# Fitting a minibinder to NADH dehydrogenase subunit E

The target, bacterial NADH dehydrogenase subunit E (possibly a single domain of it): MNISVCIGSSCHLKGSYDIINVFKRMIAQNQLAEQVNLSASFCLGKCQQGVAVRIDDEIVTGVNPENAEEIFREKVMKELQ

The starting 94-residue minibinder: GELRKKLEKIAAEKGWTAKMELDRDGDVWILAVEFKRGDKSIFVMFVVKARNKSEDEIEDILLEKIRETEDEILEILDRGRPNIVIFEFEHDDD

Predicted starting complex, target first:
């Protein structure tokens, strides 16, 4: 499973950084290092009210540090079962 | 600027290119660097917590931190992994 966090001038870098840290912590705590590849990309125009995160072929918008853990559980962990 | 030139020089030593963005949120400055070679990208983030610094002063601090981590970055570029590396620093005014 591939997760890519949007980083860019139209996205607040601090928000992207915080979300990356949440995802890194979730991967470590749930021993998913061999099942989940975490990356980043510079992207344009997707950061309207939060950070865009690509999970395989799905783009999830509106991600922030407050909801990132819930999104990881629903979109990543449930798919891995 | 000097940050961009230094990062481009590091990337070129291993056959990569570099792009950078610098942003600020309060006392936290984040330099995001994309190293790219073909379809491969590696992101390196430098996070500096520093109070009462101008952008010029932050760039000088970042140049120092890049120099301190340069050998590690070169090894990461040789390995082609991990895809994201974060270096975090706190800089006192004292």
């Amino acid at each position: 499973m591939n997760i890519s966090v949007c980083i860019g001038s139209s996205c607040h870098l601090k928000g992207s950084y915080d979300i990356i840290n949440v995802f890194k912590r979730m991967i470590a705590q749930n021993q998913l290092a061999e099942q989940v590849n975490l990356s980043a990309s510079f992207c344009l125009g997707k950061c309207q009210q939060g950070v865009a995160v690509r999970i395989d072929d799905e783009i999830v918008t509106g991600v922030n540090p407050e909801n990132a853990e819930e999104i990881f559980r629903e979109k990543v962990m449930k798919e891995l079962q | 600027g000097e940050l961009r030139k230094k990062l481009e020089k590091i990337a070129a030593e291993k056959g990569w290119t570099a792009k950078m963005e610098l942003d600020r949120d309060g006392d936290v400055w984040i330099l995001a660097v994309e190293f790219k070679r073909g379809d491969k990208s590696i992101f390196v983030m430098f996070v500096v917590k520093a109070r009462n610094k101008s952008e010029d002063e932050i760039e000088d601090i970042l140049l120092e931190k890049i120099r301190e981590t340069e050998d590690e970055i070169l090894e990461i570029l040789d390995r082609g992994r991990p895809n994201i590396v974060i270096f975090e620093f706190e800089h006192d005014d004292d």

The binder lays a four-stranded sheet across three features of the target: a helical face bearing Leu13, Lys14, Tyr17 and Ile20, a strand from Asn37 to Ser41, and loops carrying Ile7, Ser9 and Phe42. All structures and outcomes here are computed, and none was measured. Mutations are always in the binder, and each variant is compared with its parent, the best design so far.

## The sheet and its edges

M45I with I84A is built from the starting design, where Met45 touches target Ile7 and Tyr17, and Ile84 sits against target Ile20, Leu38, Ser39 and Ala40. It is predicted to be a far weaker binder and is dropped. Ile45 keeps only Ile7, and Ala84 only Ser39, so shortening both side chains probably leaves hydrophobic surface unfilled.

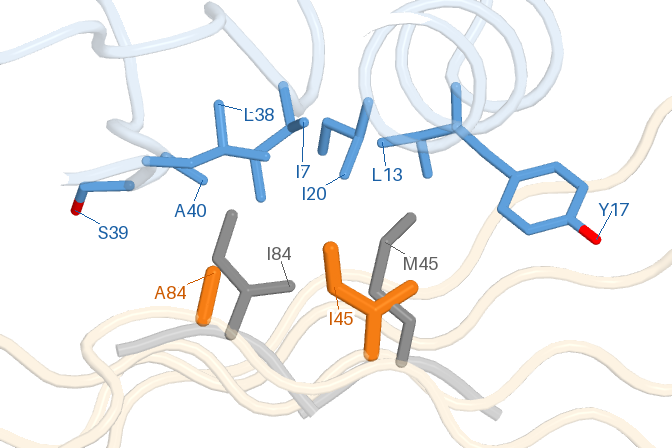
I84A and M45I near target Ile7, Tyr17 and Ile20, with old side chains gray, new ones orange and target residues blue. Each close-up shows one of several predicted models, with close polar atoms joined by dashes; the description keeps to bonds found in a majority of the models.

A32V and N83Q alter an alanine facing target Leu13 and Phe42 and a loop asparagine beside target Ser39. Neither parent nor variant is predicted to bind better, so the parent stays. Val32 adds target Ile7 and binder Arg81 hydrogen-bonds to target Asn37, but Gln83 only grazes the strand; these changes may cancel.

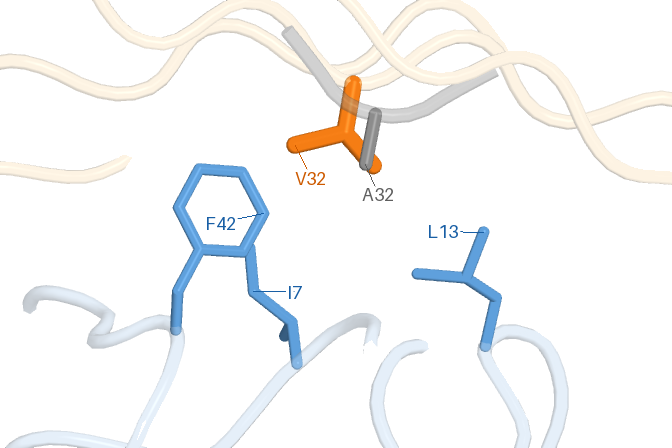
A32V beside target Ile7, Leu13 and Phe42.

K19R replaces a lysine lying on target Phe42, and I58M a helix residue without steady target contact. Together they leave predicted binding about as it is, and are not kept. Arg19 covers the same ring, as another long, positive side chain might, and Met58 makes no steady contact either.

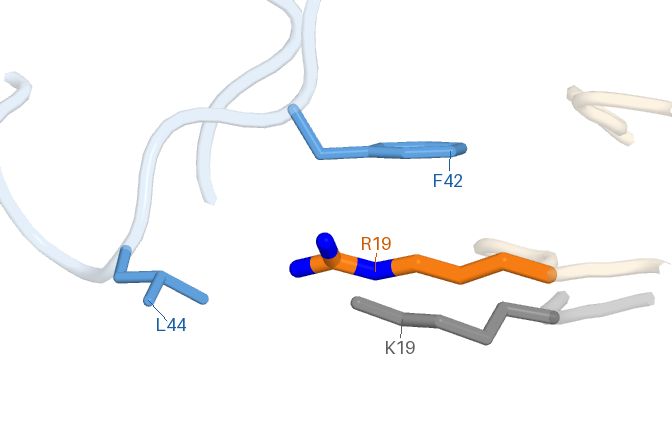
K19R near target Phe42 and Leu44.

F43D and V47E put acids in place of Phe43, which touches target Ile7, Ala40, Ser41 and Phe42, and Val47, on target Tyr17. The model estimates diminished binding, and the parent stands. Glu47 still meets Tyr17, while Asp43 retains only Ala40, hydrogen-bonding to its backbone. Lost packing and partly buried charge are plausible costs.

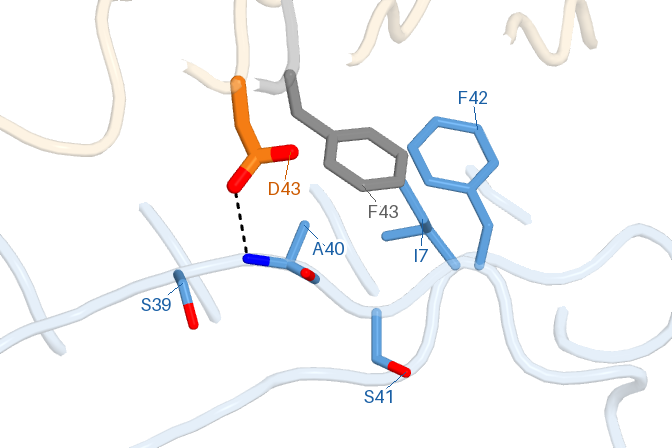
F43D beside target Ile7, Ala40 and Phe42.

## Around target Leu13

D23N changes an aspartate that hydrogen-bonds to the backbone of target Leu13, and A32E the alanine facing target Leu13 and Phe42. This interface is predicted to bind worse and is set aside. Asn23 loses the bond. Glu32 finds the backbone of target Gly8, but its charge lies against target Ile7 and Phe42, where shedding water is probably expensive.

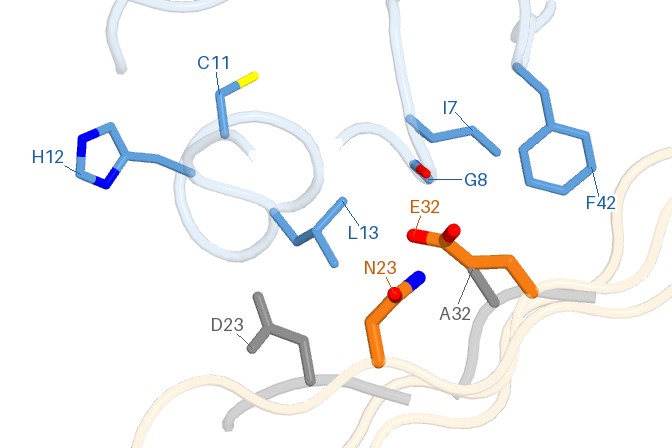
A32E and D23N near target Ile7, Gly8, Leu13 and Phe42.

I30F enlarges a residue resting on target Leu13, Lys14 and Tyr17, while E59R reverses a charge with no steady target contact. With both, the target is expected to be held more tightly, and this becomes the parent. Phe30 has the same neighbours, but a broad ring may cover them better. Binder Glu34 gains a hydrogen bond to the backbone of target Phe42. Arg59 makes no steady contact, though an indirect contribution is possible.

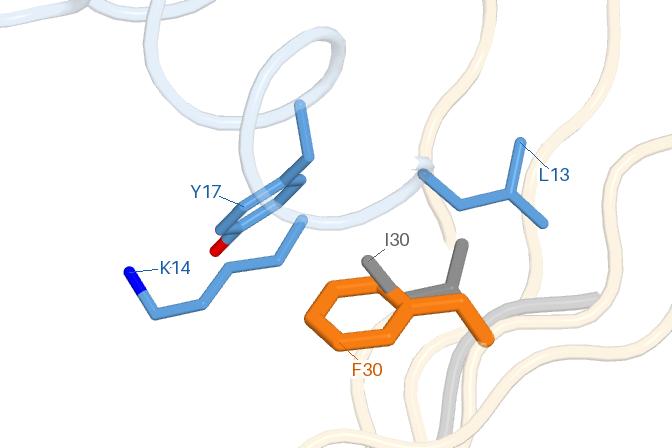
I30F against target Leu13, Lys14 and Tyr17.

K19R, beside target Phe42, now accompanies F30I, which removes the ring from the target helix. The variant is a weaker binder in the prediction, so Phe30 stays. Ile30 meets the same residues, but Glu34 loses its backbone bond. Since K19R looked harmless earlier and Arg59 is still present, the ring is the likely source of the parent's advantage.

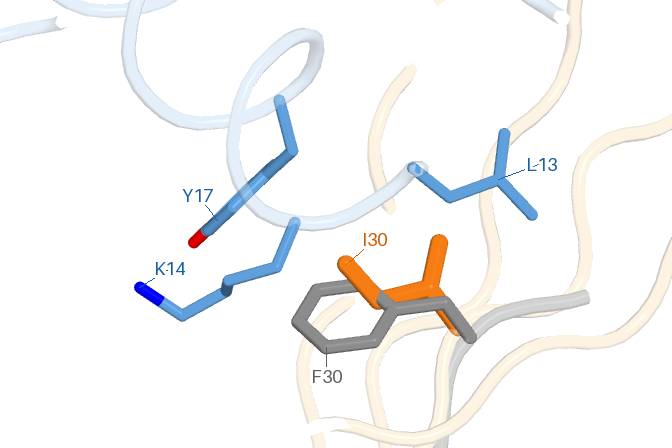
F30I against target Leu13, Lys14 and Tyr17.

## The target's strand and neighbouring loops

F30I next comes with I84L; in this parent, Ile84 touches target Ile20, Lys24, Leu38, Ser39 and Ala40. Of the two designs, the parent is the better predicted binder and remains. Leu84 misses Lys24 and Ala40, but losing Phe30 could account for the decline by itself.

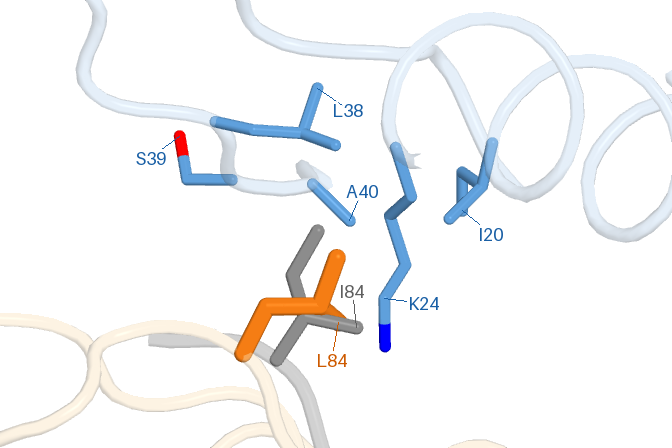
I84L among target Ile20, Lys24, Leu38 and Ala40.

F43I trims the side chain on target Ile7, Ala40 and Phe42, and I84D puts a charge between the target's helix and strand. The pair greatly weakens modelled binding and is discarded. Ile43 keeps the old contacts and adds target Ser41, whereas Asp84 has no steady partner. Losing the hydrophobic side chain at 84 is the likelier cause.

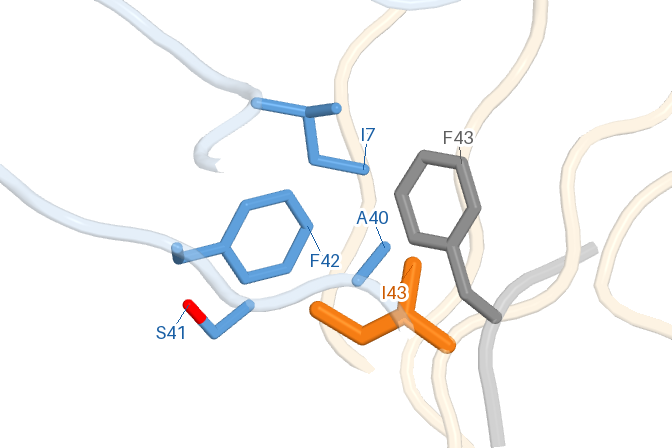
F43I beside target Ile7, Ala40, Ser41 and Phe42.

E21Y replaces a glutamate against target Ser9 and Phe42, and E88F one that hydrogen-bonds to target Tyr17. Estimated binding falls, and the parent is retained. Tyr21 bonds to the backbone of target Ser9, Ser10 and Cys11, but Phe88 hardly reaches Tyr17 and Glu34 loses its bond. The new loop contacts apparently cannot repay those losses.

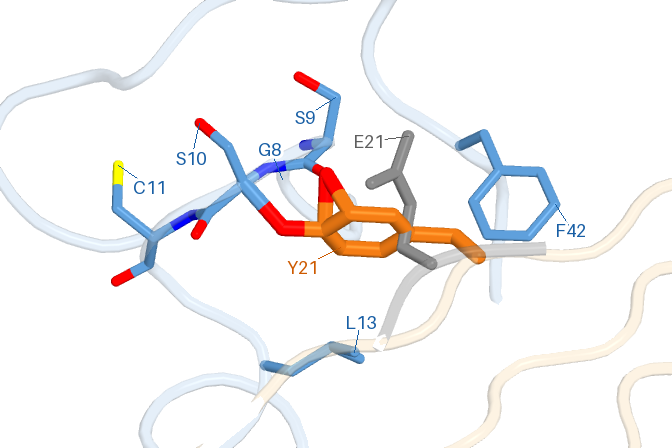
E21Y along target Gly8 to Cys11, with Leu13 and Phe42.

V33M changes a residue that only brushes target Phe42, and I84W enlarges the isoleucine between target Ile20 and the strand. The computed interface binds far worse, so neither is kept. Met33 remains marginal, while Trp84 keeps most contacts and bonds to the backbone of target Leu38. Contacts alone do not explain so large a drop; the indole may be too bulky, or Met33 may disturb the binder's fold.

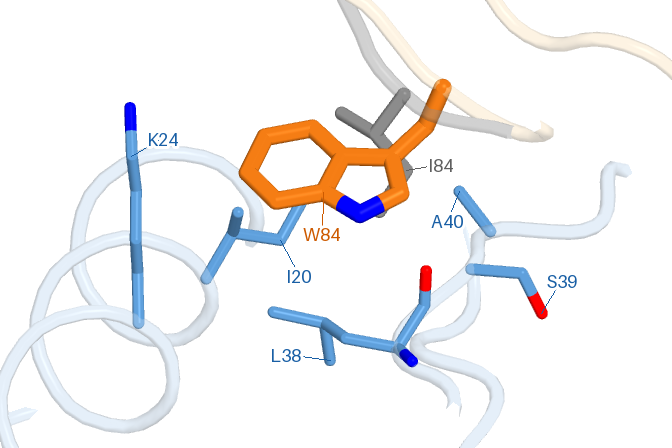
I84W among target Ile20, Lys24, Leu38 and Ser39.

## The target's helix and the sheet's centre

D23A removes the aspartate bonded to target Leu13, and F30L the ring on target Leu13, Lys14 and Tyr17. Were they adopted, the predicted hold would be weaker, so the parent continues. Ala23 touches target Ser10 and Leu13 without the bond. Leu30 keeps the same neighbours but, like isoleucine, may cover them less well.

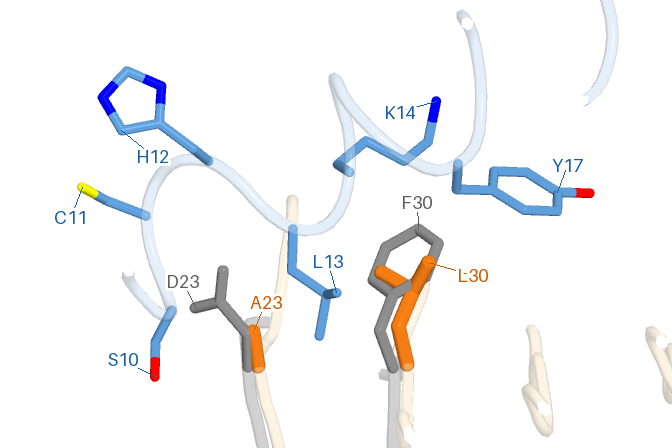
F30L and D23A near target Ser10, Leu13, Lys14 and Tyr17.

F43N, facing target Ile7, Ala40 and Phe42, is paired with I84L, between the target's helix and strand. This variant is modelled as the weaker binder and goes no further. Asn43 bonds to the Ala40 backbone but leaves Phe42, and Leu84 loses target Lys24 and Leu38. Either change could be responsible.

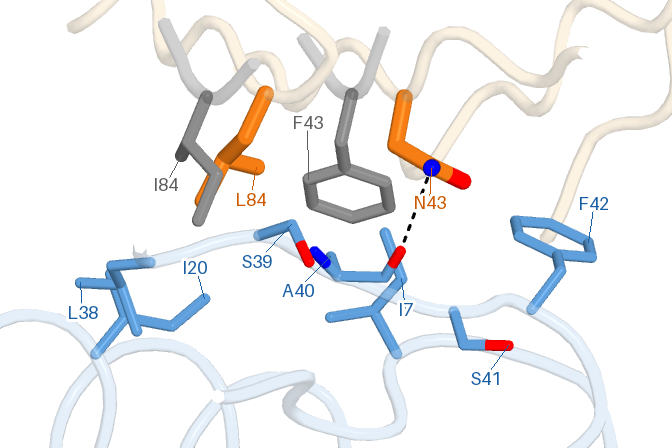
I84L and F43N near target Ile7, Ile20, Leu38 and Ala40.

D23S shortens the residue bonded to target Leu13, and S41P replaces a binder serine that skims target Ala40. The prediction favors neither design, and the parent stays. Ser23 touches Leu13 without the bond, while Pro41 meets target Ser41. The Asp23 bond thus looks dispensable, unless the proline compensates.

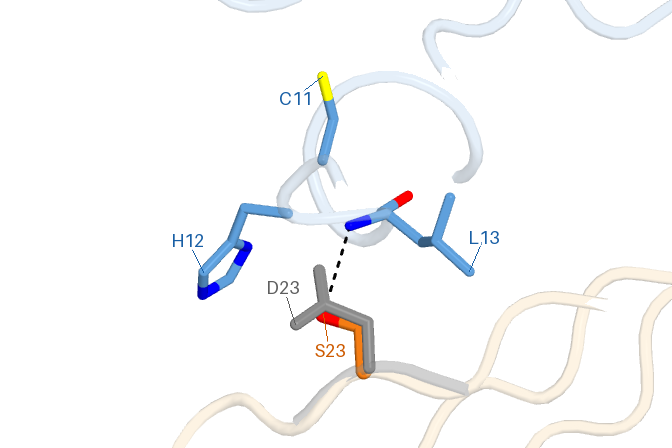
D23S beside target Cys11, His12 and Leu13.

## Between target Ile7 and Phe42

E21N alters the glutamate on target Ser9 and Phe42, and F43T the ring on target Ile7, Ala40 and Phe42. Together they strengthen predicted binding, giving a new parent. Asn21 hydrogen-bonds to the backbone of Ile7 and Gly8, Thr43 bonds to that of Ala40 while touching Ile7, and binder Asn83 gains a bond to the target's Leu38 backbone. Small neutral groups may let the sheet settle closer, though neither mutation can be credited alone. Asp43 and Asn43 also bonded to Ala40, so that bond is no guarantee.

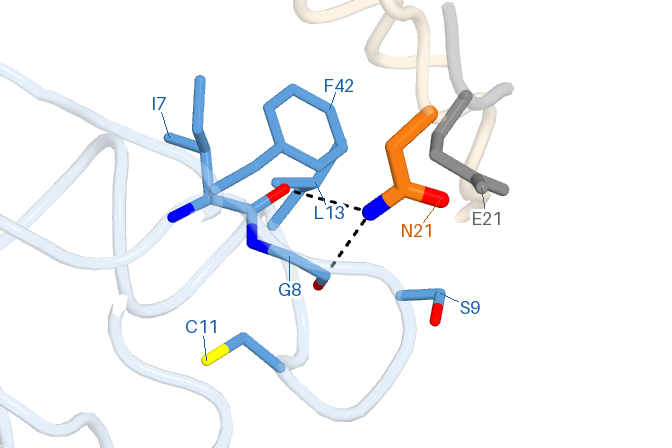
E21N beside target Ile7, Gly8, Leu13 and Phe42.

N21I removes the amide bonded to target Ile7 and Gly8, and A32E charges the alanine now against target Ile7 and Leu13. The model estimates far poorer binding, and both are dropped. No reliable pose emerges, so new contacts cannot be read. Isoleucine's side chain cannot hydrogen-bond, and glutamate plausibly suits this hydrophobic spot badly.

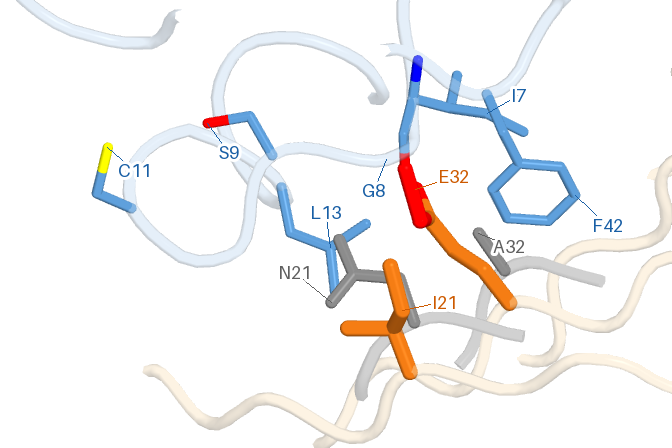
N21I and A32E near target Ile7, Gly8, Leu13 and Phe42.

F30W enlarges the ring on the target helix, and E34R replaces the glutamate bonded to the backbone of target Phe42. The predicted interface binds much worse, leaving the parent in place. Trp30 keeps its neighbours and Arg34 still touches target Ser41 and Phe42, but the backbone bonds from both 34 and Asn83 vanish. Arginine cannot stand in as an acceptor, and tryptophan may also be too large.

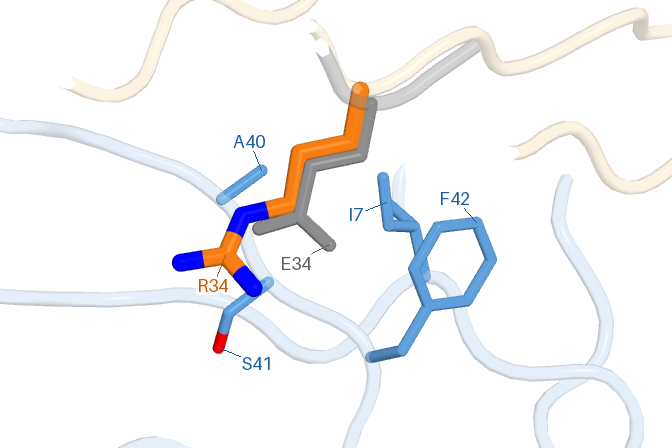
E34R beside target Ser41 and Phe42.

A32L adds bulk against target Ile7 and Leu13, while E34F removes the carboxylate at target Phe42. With these, the target is expected to be held far more weakly, and they are not kept. Leu32 touches only Ile7, Phe34 meets Phe42 without a hydrogen bond, and Asn21 loses its backbone bonds. The larger side chains may push the sheet off the loops.

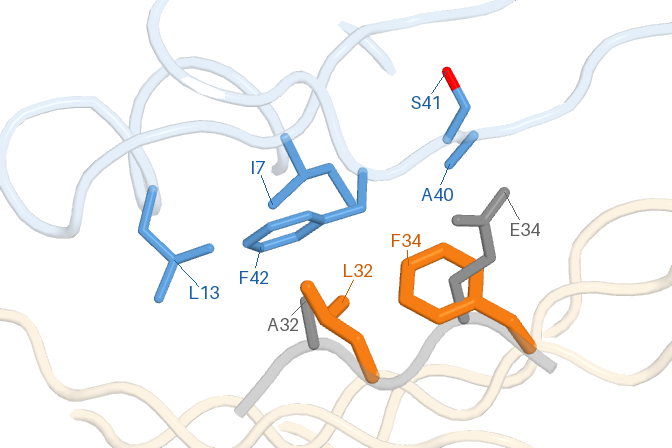
E34F and A32L near target Ile7, Leu13 and Phe42.

## What this target wants

The best design carries E21N, I30F, F43T and E59R, and is predicted to bind far better than the start, with a confidently modelled interface: GELRKKLEKIAAEKGWTAKMNLDRDGDVWFLAVEFKRGDKSITVMFVVKARNKSEDEIRDILLEKIRETEDEILEILDRGRPNIVIFEFEHDDD

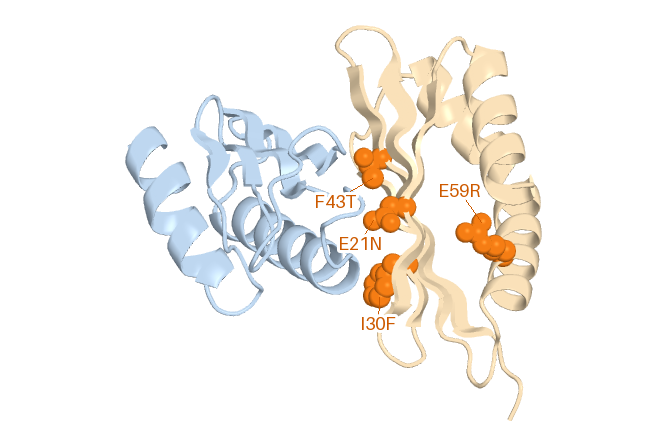
The final complex, with the target pale blue, the binder pale orange and side chains that differ from the start as orange spheres.

Because mutations came in pairs, preferences at single positions remain inferences. The predictions favor hydrophobic side chains of the right size on the target's helix: phenylalanine at binder position 30, over Leu13, Lys14 and Tyr17, and isoleucine at 84, between Ile20 and the strand. Binder Met45, Val47 and Ile86 also pack against target Tyr17, and Glu88 hydrogen-bonds to it.

Along the target's loops and strand, the predictions favor polar groups that reach exposed backbone: binder Asn21 to Ile7 and Gly8, Glu34 to Phe42, Thr43 to Ala40, and Asn83 to Leu38. Position 32 does best small, as alanine or perhaps valine, while 19 and 23 seem more forgiving. The models argue against acids at 32, 43 or 84, tryptophan at 30 or 84, shrinking either of those two hydrophobic anchors, and giving up the hydrogen-bonding groups at 21 and 34.